Student: How does a binder grip a surface where greasy side chains lie among lysines, a glutamate and exposed backbone? That is the problem at this site on the putative 2'-deoxynucleoside 5'-phosphate N-hydrolase 1 from the Bacteroidota/Chlorobiota group.

The target sequence is: MKIYFSGSIRGGQQDTDLYADLIRELKQYGTVLTEHIGCKTIDHTLTDQEIHDRDIAWVKESDIVIAEVTVPSLGVGYEIGRAIDMKKRIICLYRSLNGKTSSAMILGCKDLQCFQYSNLKEAIAIFKTNLKAK

The starting design, a 93-residue minibinder, is: GIKNMNKKQLRELKQSKKDMIKFEKEKVEDAPILIGFLIRQLKGQKLSKYRYKVVKQQLKDAIKNWGKNKRDYPINKKILRKEIKEIEKLLAQ

Structure prediction before any mutation:
Amino acid sequence: MKIYFSGSIRGGQQDTDLYADLIRELKQYGTVLTEHIGCKTIDHTLTDQEIHDRDIAWVKESDIVIAEVTVPSLGVGYEIGRAIDMKKRIICLYRSLNGKTSSAMILGCKDLQCFQYSNLKEAIAIFKTNLKAK
Amino acid sequence: GIKNMNKKQLRELKQSKKDMIKFEKEKVEDAPILIGFLIRQLKGQKLSKYRYKVVKQQLKDAIKNWGKNKRDYPINKKILRKEIKEIEKLLAQ
Repeated sequence: MKIYFSGSIRGGQQDTDLYADLIRELKQYGTVLTEHIGCKTIDHTLTDQEIHDRDIAWVKESDIVIAEVTVPSLGVGYEIGRAIDMKKRIICLYRSLNGKTSSAMILGCKDLQCFQYSNLKEAIAIFKTNLKAK
Repeated sequence: GIKNMNKKQLRELKQSKKDMIKFEKEKVEDAPILIGFLIRQLKGQKLSKYRYKVVKQQLKDAIKNWGKNKRDYPINKKILRKEIKEIEKLLAQ
């Protein structure tokens, strides 16, 4: 199974460690095409067009999209929209921070599954219940 | 198939089957974690009608999957243990 992990990198390293942990857990279920999202190193050798085209090709190649949507991100929202049009299976994960919920565009969308979670242990339980073994 | 594998491939396949048993066990053991926090969301949050329906369905599915996985685990474990024993016989050659 090929997994596209989508998470916010805008505004720095806010959730980088969480994303690395989520990606590590997802590797039990398949190949994570976007393994770099959990890395602190930024690849400066690619143009914006090359990044866009690579990431969309990876969405197209994937069997499932896993998106962490707690931190608002145009890139994550765009990738989810493209994945819906491609008829991909999509699981979104969000944490309620300071009483805030995720966007109505995600929470109200019938073309994806969206789970609220609070910590890595709960995300692991979501994966084990909803994903097939590797 | 399996009789054509070298010893490295056989050890990797054996480990893979051991990992599958662990995974199947953890699916059964971790489901109460998911069920528990879904119940807390239904009881402890002001959800819109739509979100309440979605979370309630998530809970219903989690309970159904837990029951299925509890029934399947001892059967799958027995099959995988038999397959591991066959691999061990080939490794002993």

Tutor: It has to cover nonpolar surface while giving polar groups partners. At the start, the binder's first helix lies along a target helix, forming salt bridges to the target's Glu122 and Lys128. Its second helix reaches the strand carrying the target's Cys114 and Phe115. All structures and outcomes here come from computation, not from experiment. Each trial makes one or more swaps in the best design so far and is judged against it.

Student: What does K27V do in the first helix?

Tutor: It gives a predicted gain and is carried forward. The binder's Lys27 rests against the target's Lys128, and valine keeps that contact. The likely benefit is the removal of a positive charge from beside another.

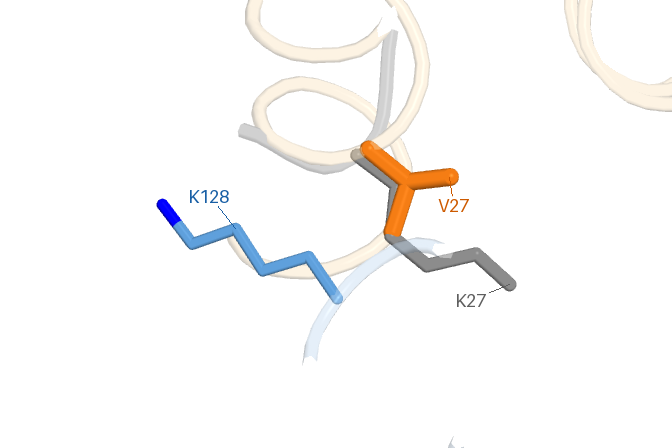
K27V beside the target's Lys128, with the old side chain gray, the new one orange and target residues blue. Only one of the repeated predictions is pictured each time, with dashes for its possible hydrogen bonds; the description keeps to bonds found in a majority of the models.

Student: And F23D, one turn earlier?

Tutor: That is a large predicted loss. The binder's Phe23 touches the target's Tyr29, Lys128 and Ala133, whereas aspartate reaches only Ala133. The binder's Val27 also loses its contact. A small, charged group is probably a poor substitute for a broad nonpolar ring.

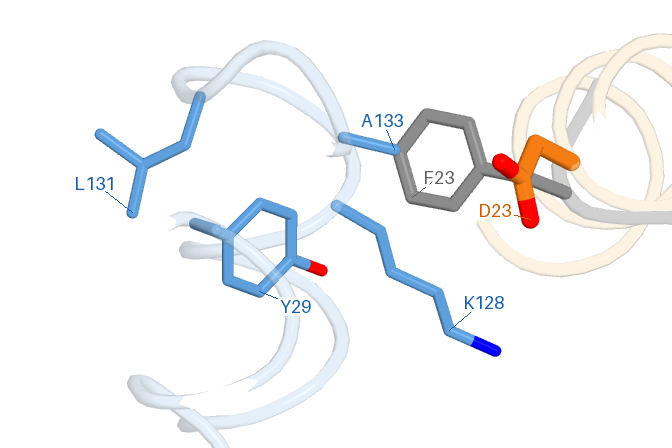
F23D with the target's Tyr29, Lys128, Leu131 and Ala133.

Student: How does N65L fare in the second helix?

Tutor: It comes out about level in the prediction and is not kept. The binder's Asn65 has no stable partner on the target, while leucine meets the target's Thr129. An added contact need not improve a design.

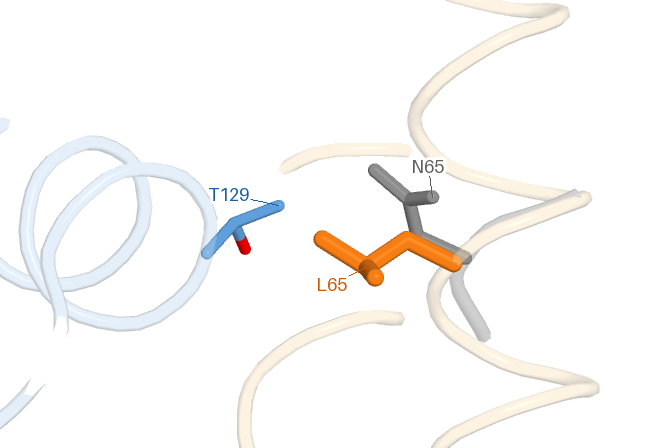
N65L near the target's Thr129.

Student: What about E26V in the first helix?

Tutor: It underperforms badly in silico. The binder's Glu26 lies against the target's Lys128 and forms a salt bridge with it, which valine cannot do. The variant has no reliable placement on the target, so blaming the missing charge is an inference.

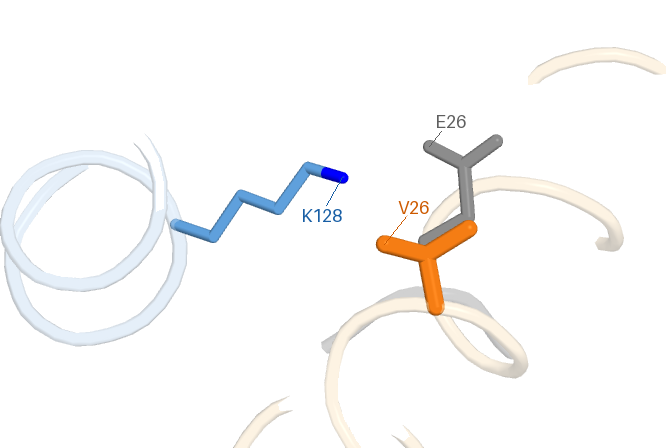
E26V laid onto the earlier design's pose, with the target's Lys128.

Student: What happens with E26I/Y50Q, one swap in each helix?

Tutor: The pair comes out far behind in the prediction. Isoleucine cannot form the salt bridge to the target's Lys128, and glutamine replaces a ring that covers the target's Gly108. No trustworthy complex emerges, and the cost of changing the binder's Tyr50 cannot be separated out.

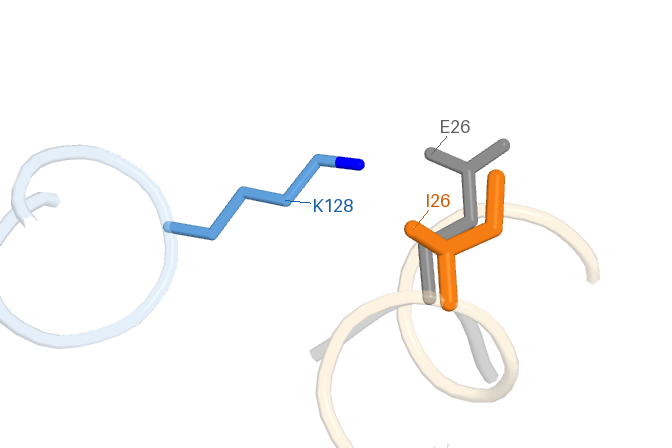
E26I superimposed on the earlier design's pose, beside the target's Lys128.

Student: And L34V/R40F, both in the first helix?

Tutor: That design is much less likely to bind, by the model. Beforehand, the binder's Leu34 touches the target's Thr129, and its Arg40 pairs with the target's Glu122. Valine has less reach and phenylalanine has no charge. Either could matter, but the new arrangement is too uncertain to tell.

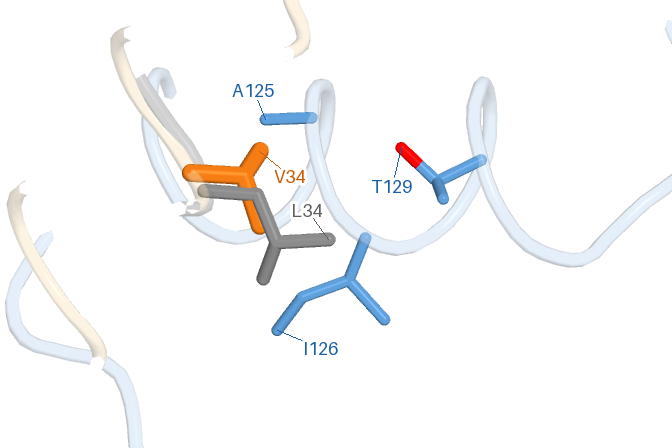
L34V on the earlier design's pose, with the target's Ala125, Ile126 and Thr129.

Student: What does E26R give?

Tutor: A large predicted loss, with no dependable binding geometry. Arginine puts a positive charge where glutamate pairs with the target's Lys128. Valine, isoleucine and arginine all lack the negative charge, which suggests that the salt bridge is what this position supplies.

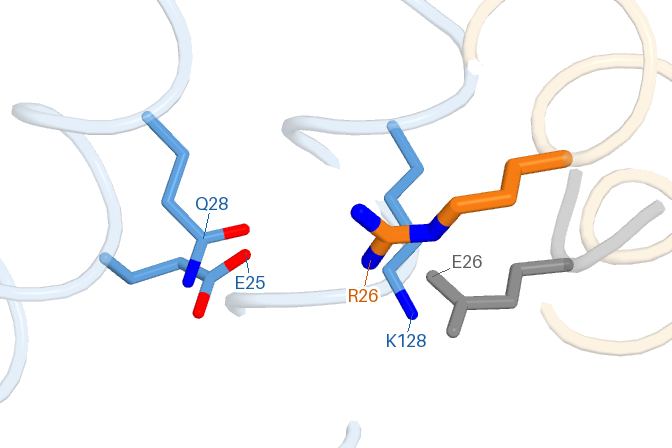
E26R with the target's Glu25, Gln28 and Lys128.

Student: How about L34R/F37A, on neighboring turns of the first helix?

Tutor: It falls far behind in the prediction. The binder's Leu34 meets the target's Thr129, and its Phe37 lies against the target's Glu122 and Ile126. The swaps bring charge into that partly nonpolar patch and remove a ring. With the variant's position unresolved, this trial cannot divide the blame.

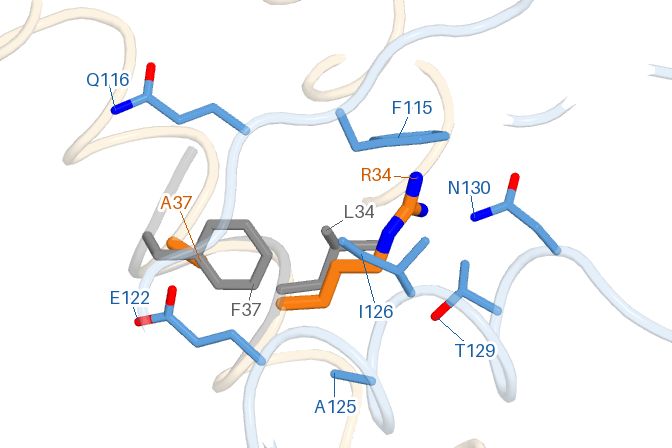
L34R/F37A laid onto the earlier design's pose, with target residues including Glu122, Ile126 and Thr129.

Student: What comes of F23L?

Tutor: It underperforms by a wide margin in silico. Leucine keeps contact with the target's Tyr29 but gives up Lys128 and Ala133. Taken with the aspartate result, this suggests that being nonpolar is not enough, and that the ring's size and flat shape matter.

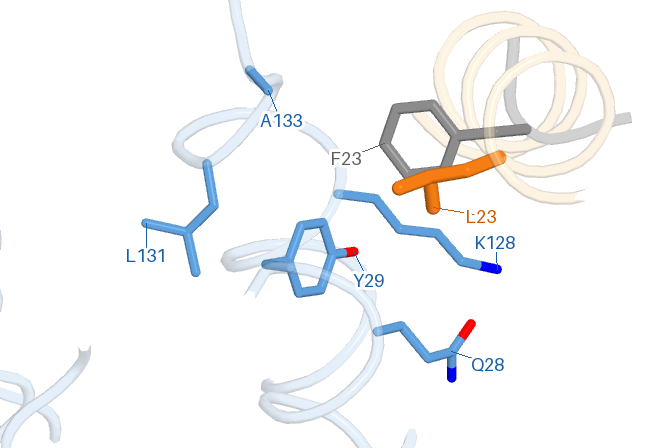
F23L among the target's Gln28, Tyr29, Lys128, Leu131 and Ala133.

Student: And D30Y in the first helix?

Tutor: It outperforms the best design so far in silico and joins K27V. The binder's Asp30 forms a salt bridge with the target's Lys128. Tyrosine gives that up but lies across the target's Ile124, Ala125 and Lys128, while the binder's Val27 loses its contact. The wider nonpolar coverage plausibly outweighs the lost charge pair, especially with the binder's Glu26 still present.

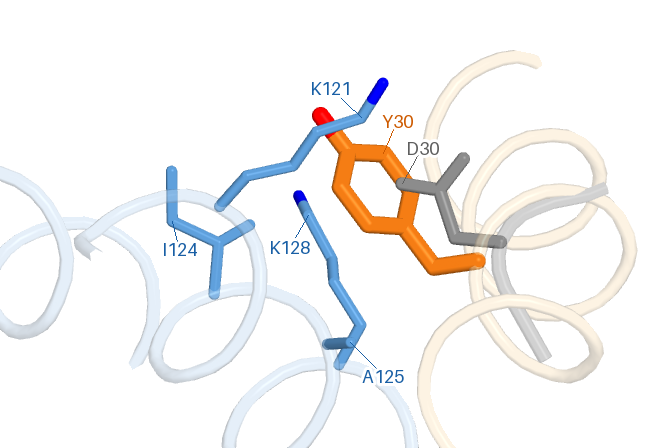
D30Y with the target's Lys121, Ile124, Ala125 and Lys128.

Student: Where does F37Y/Q58F land?

Tutor: Far behind in the prediction, without a credible docked structure. Tyrosine adds a hydroxyl to the ring beside the target's Glu122 and Ile126. In the second helix, the binder's Gln58 touches the target's Phe115 and hydrogen-bonds to the backbone of its Cys114. A phenylalanine side chain cannot make that bond, though either swap may be responsible.

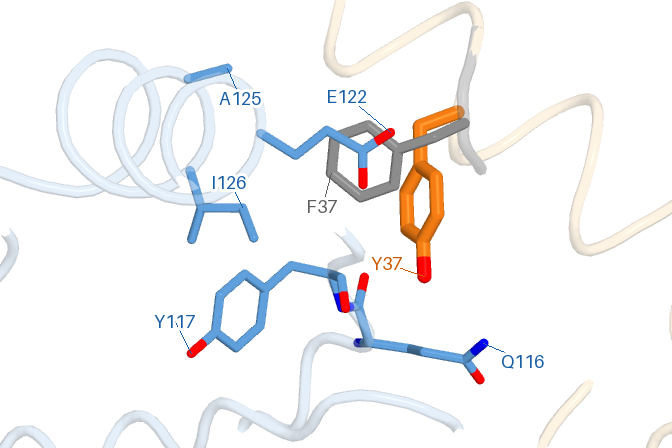
F37Y with target residues including Gln116, Glu122 and Ile126.

Student: What is the result for I33T/Q41M in the first helix?

Tutor: The model makes it much less likely to bind. The binder's Ile33 sits against the target's Lys121 and Ala125, and its Gln41 hydrogen-bonds to the backbone of the target's Gln116. Threonine is smaller and more polar, and methionine lacks the amide. Both are plausible costs, but the new contacts cannot be read reliably.

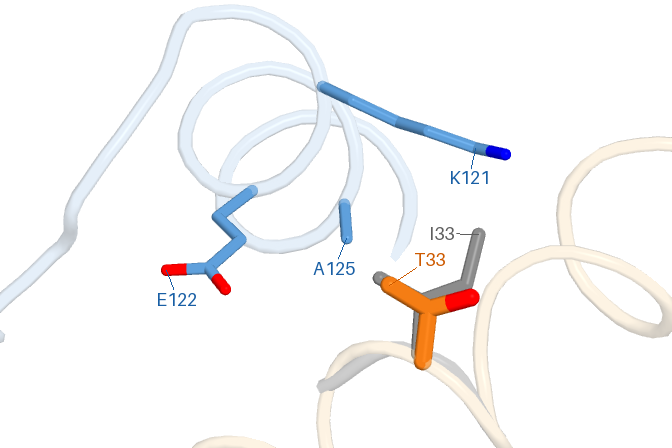
I33T on the earlier design's pose, with the target's Lys121, Glu122 and Ala125.

Student: How does F37A/E88D do?

Tutor: It comes out ahead in the prediction, and both swaps are kept. Alanine still touches the target's Glu122 but no longer Ile126. Meanwhile, the binder's Ile33 gains contact with Glu122, and its Val27 returns to the target's Lys128. Binder position 88, in the second helix, has no lasting target contact either way. Removing the ring may let the first helix settle better, but neither swap is tested alone.

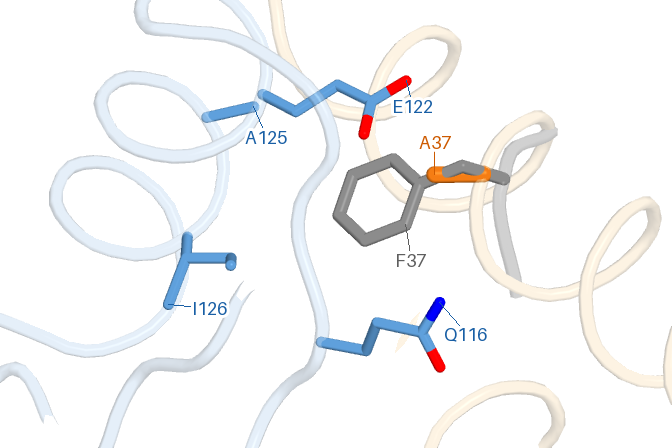
F37A with the target's Gln116, Glu122, Ala125 and Ile126.

Student: And M20Q/K77A, one in each helix?

Tutor: The prediction is essentially unchanged, so neither is adopted. The binder's Met20 rests on the target's Ala133, which glutamine only grazes. Binder position 77 has no regular target partner as lysine or alanine.

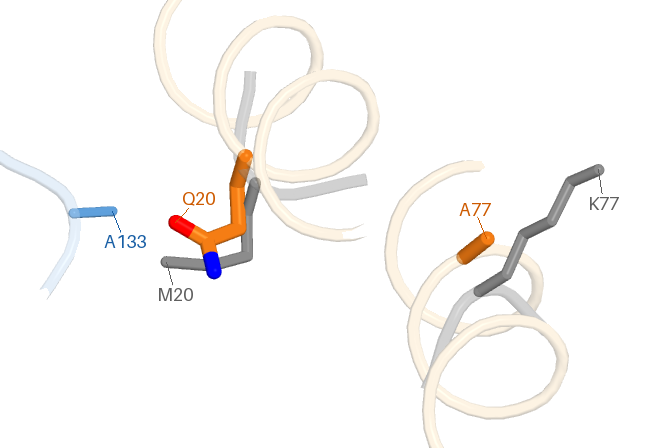
M20Q/K77A with the target's Ala133.

Student: What about V27D/L34T?

Tutor: The predicted loss is large, and the binder's placement becomes uncertain. Its Val27 touches the target's Lys128, and its Leu34 now spans the target's Ile126 and Thr129. Aspartate might in principle pair with the lysine, while threonine offers less nonpolar reach. Leu34 is a recurring suspect, but this pair does not isolate it.

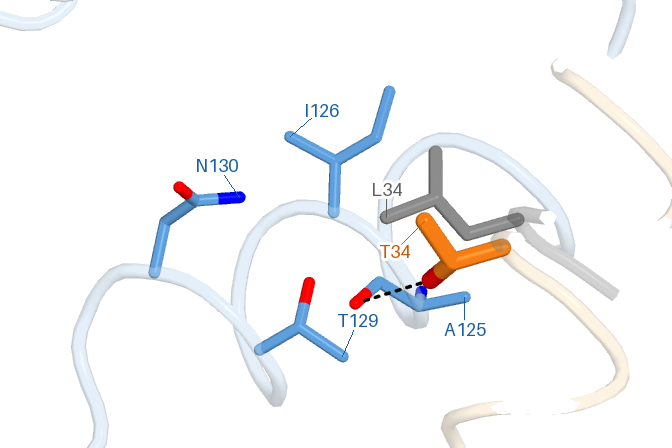
L34T with the target's Ala125, Ile126, Thr129 and Asn130.

Student: What does K43I do, late in the first helix?

Tutor: It roughly ties in silico and is set aside. Neither lysine nor isoleucine engages the target consistently, which probably explains the indifference to charge here.

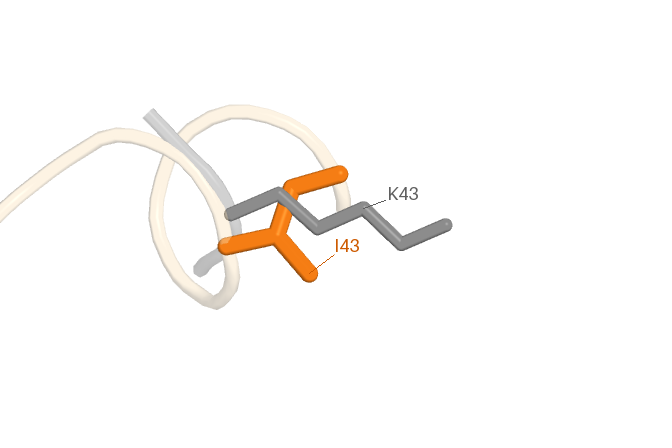
K43I, with no target residue close enough to be drawn.

Student: And N69S in the second helix?

Tutor: The design is about as likely to bind as before, by the model, so the binder keeps Asn69. One small polar side chain replaces another, and neither holds on to the target.

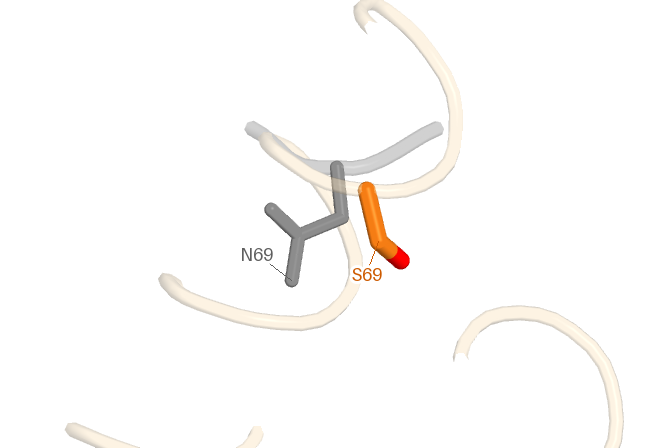
N69S, with no target residue near enough to show.

Student: What happens with M20Q alone?

Tutor: There is no clear predicted gain or loss, and the binder's Met20 stays. Glutamine does not maintain the contact with the target's Ala133, so that contact appears dispensable, in line with the paired trial.

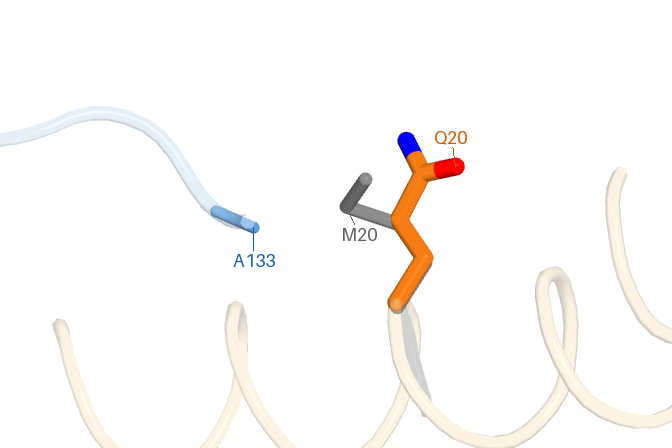
M20Q beside the target's Ala133.

Student: How does L34K/Q41L turn out?

Tutor: It underperforms heavily in silico, with no convincing fit to the target. Lysine brings charge to where the binder's Leu34 covers the target's Ile126 and Thr129. Leucine at binder position 41 cannot reproduce the hydrogen bond to the backbone of the target's Gln116. Either change could explain the result.

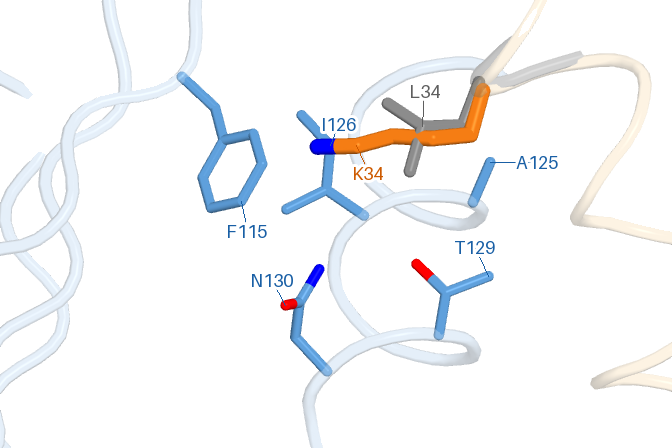
L34K laid onto the earlier design's pose, with target residues including Phe115, Ile126 and Thr129.

Student: Which design is best overall?

Tutor: The one carrying K27V/D30Y/F37A/E88D. It comes out far ahead of the start in the prediction, and its interface is modelled with confidence.

Its sequence is: GIKNMNKKQLRELKQSKKDMIKFEKEVVEYAPILIGALIRQLKGQKLSKYRYKVVKQQLKDAIKNWGKNKRDYPINKKILRKEIKEIDKLLAQ

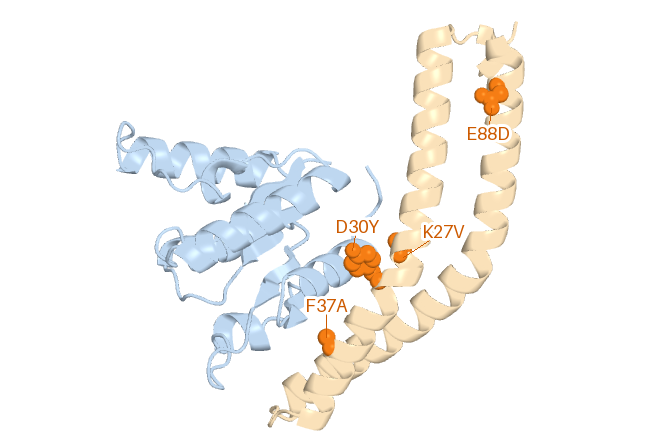
The whole final complex, with the target pale blue, the binder pale orange and side chains that differ from the start as orange spheres.

Student: So what does this target want from a binder?

Tutor: The predictions favor a helix that surrounds the target's Lys128 with one acid and nonpolar surface. Single swaps give the clearest evidence: the binder's Glu26 supplies the salt bridge, Val27 an uncharged neighbor, and Tyr30 a ring reaching the target's Ile124 and Ala125. The binder's Phe23 spans the target's Tyr29 and Ala133.

Paired swaps give weaker support for nonpolar Ile33 and Leu34 on the binder, Arg40 opposite the target's Glu122, and the amides of Gln41 and Gln58 bonding to the target's strand backbone. Binder position 37 can be as small as alanine, at least alongside E88D, while the swaps tried at 20, 43, 65, 69 and 77 make little difference.

The predictions argue against removing the binder's ring at 23, losing its negative charge at 26 or retaining lysine at 27. They also suggest caution about shortening or charging Leu34, since every design that changes it falls far behind, though always with a second swap.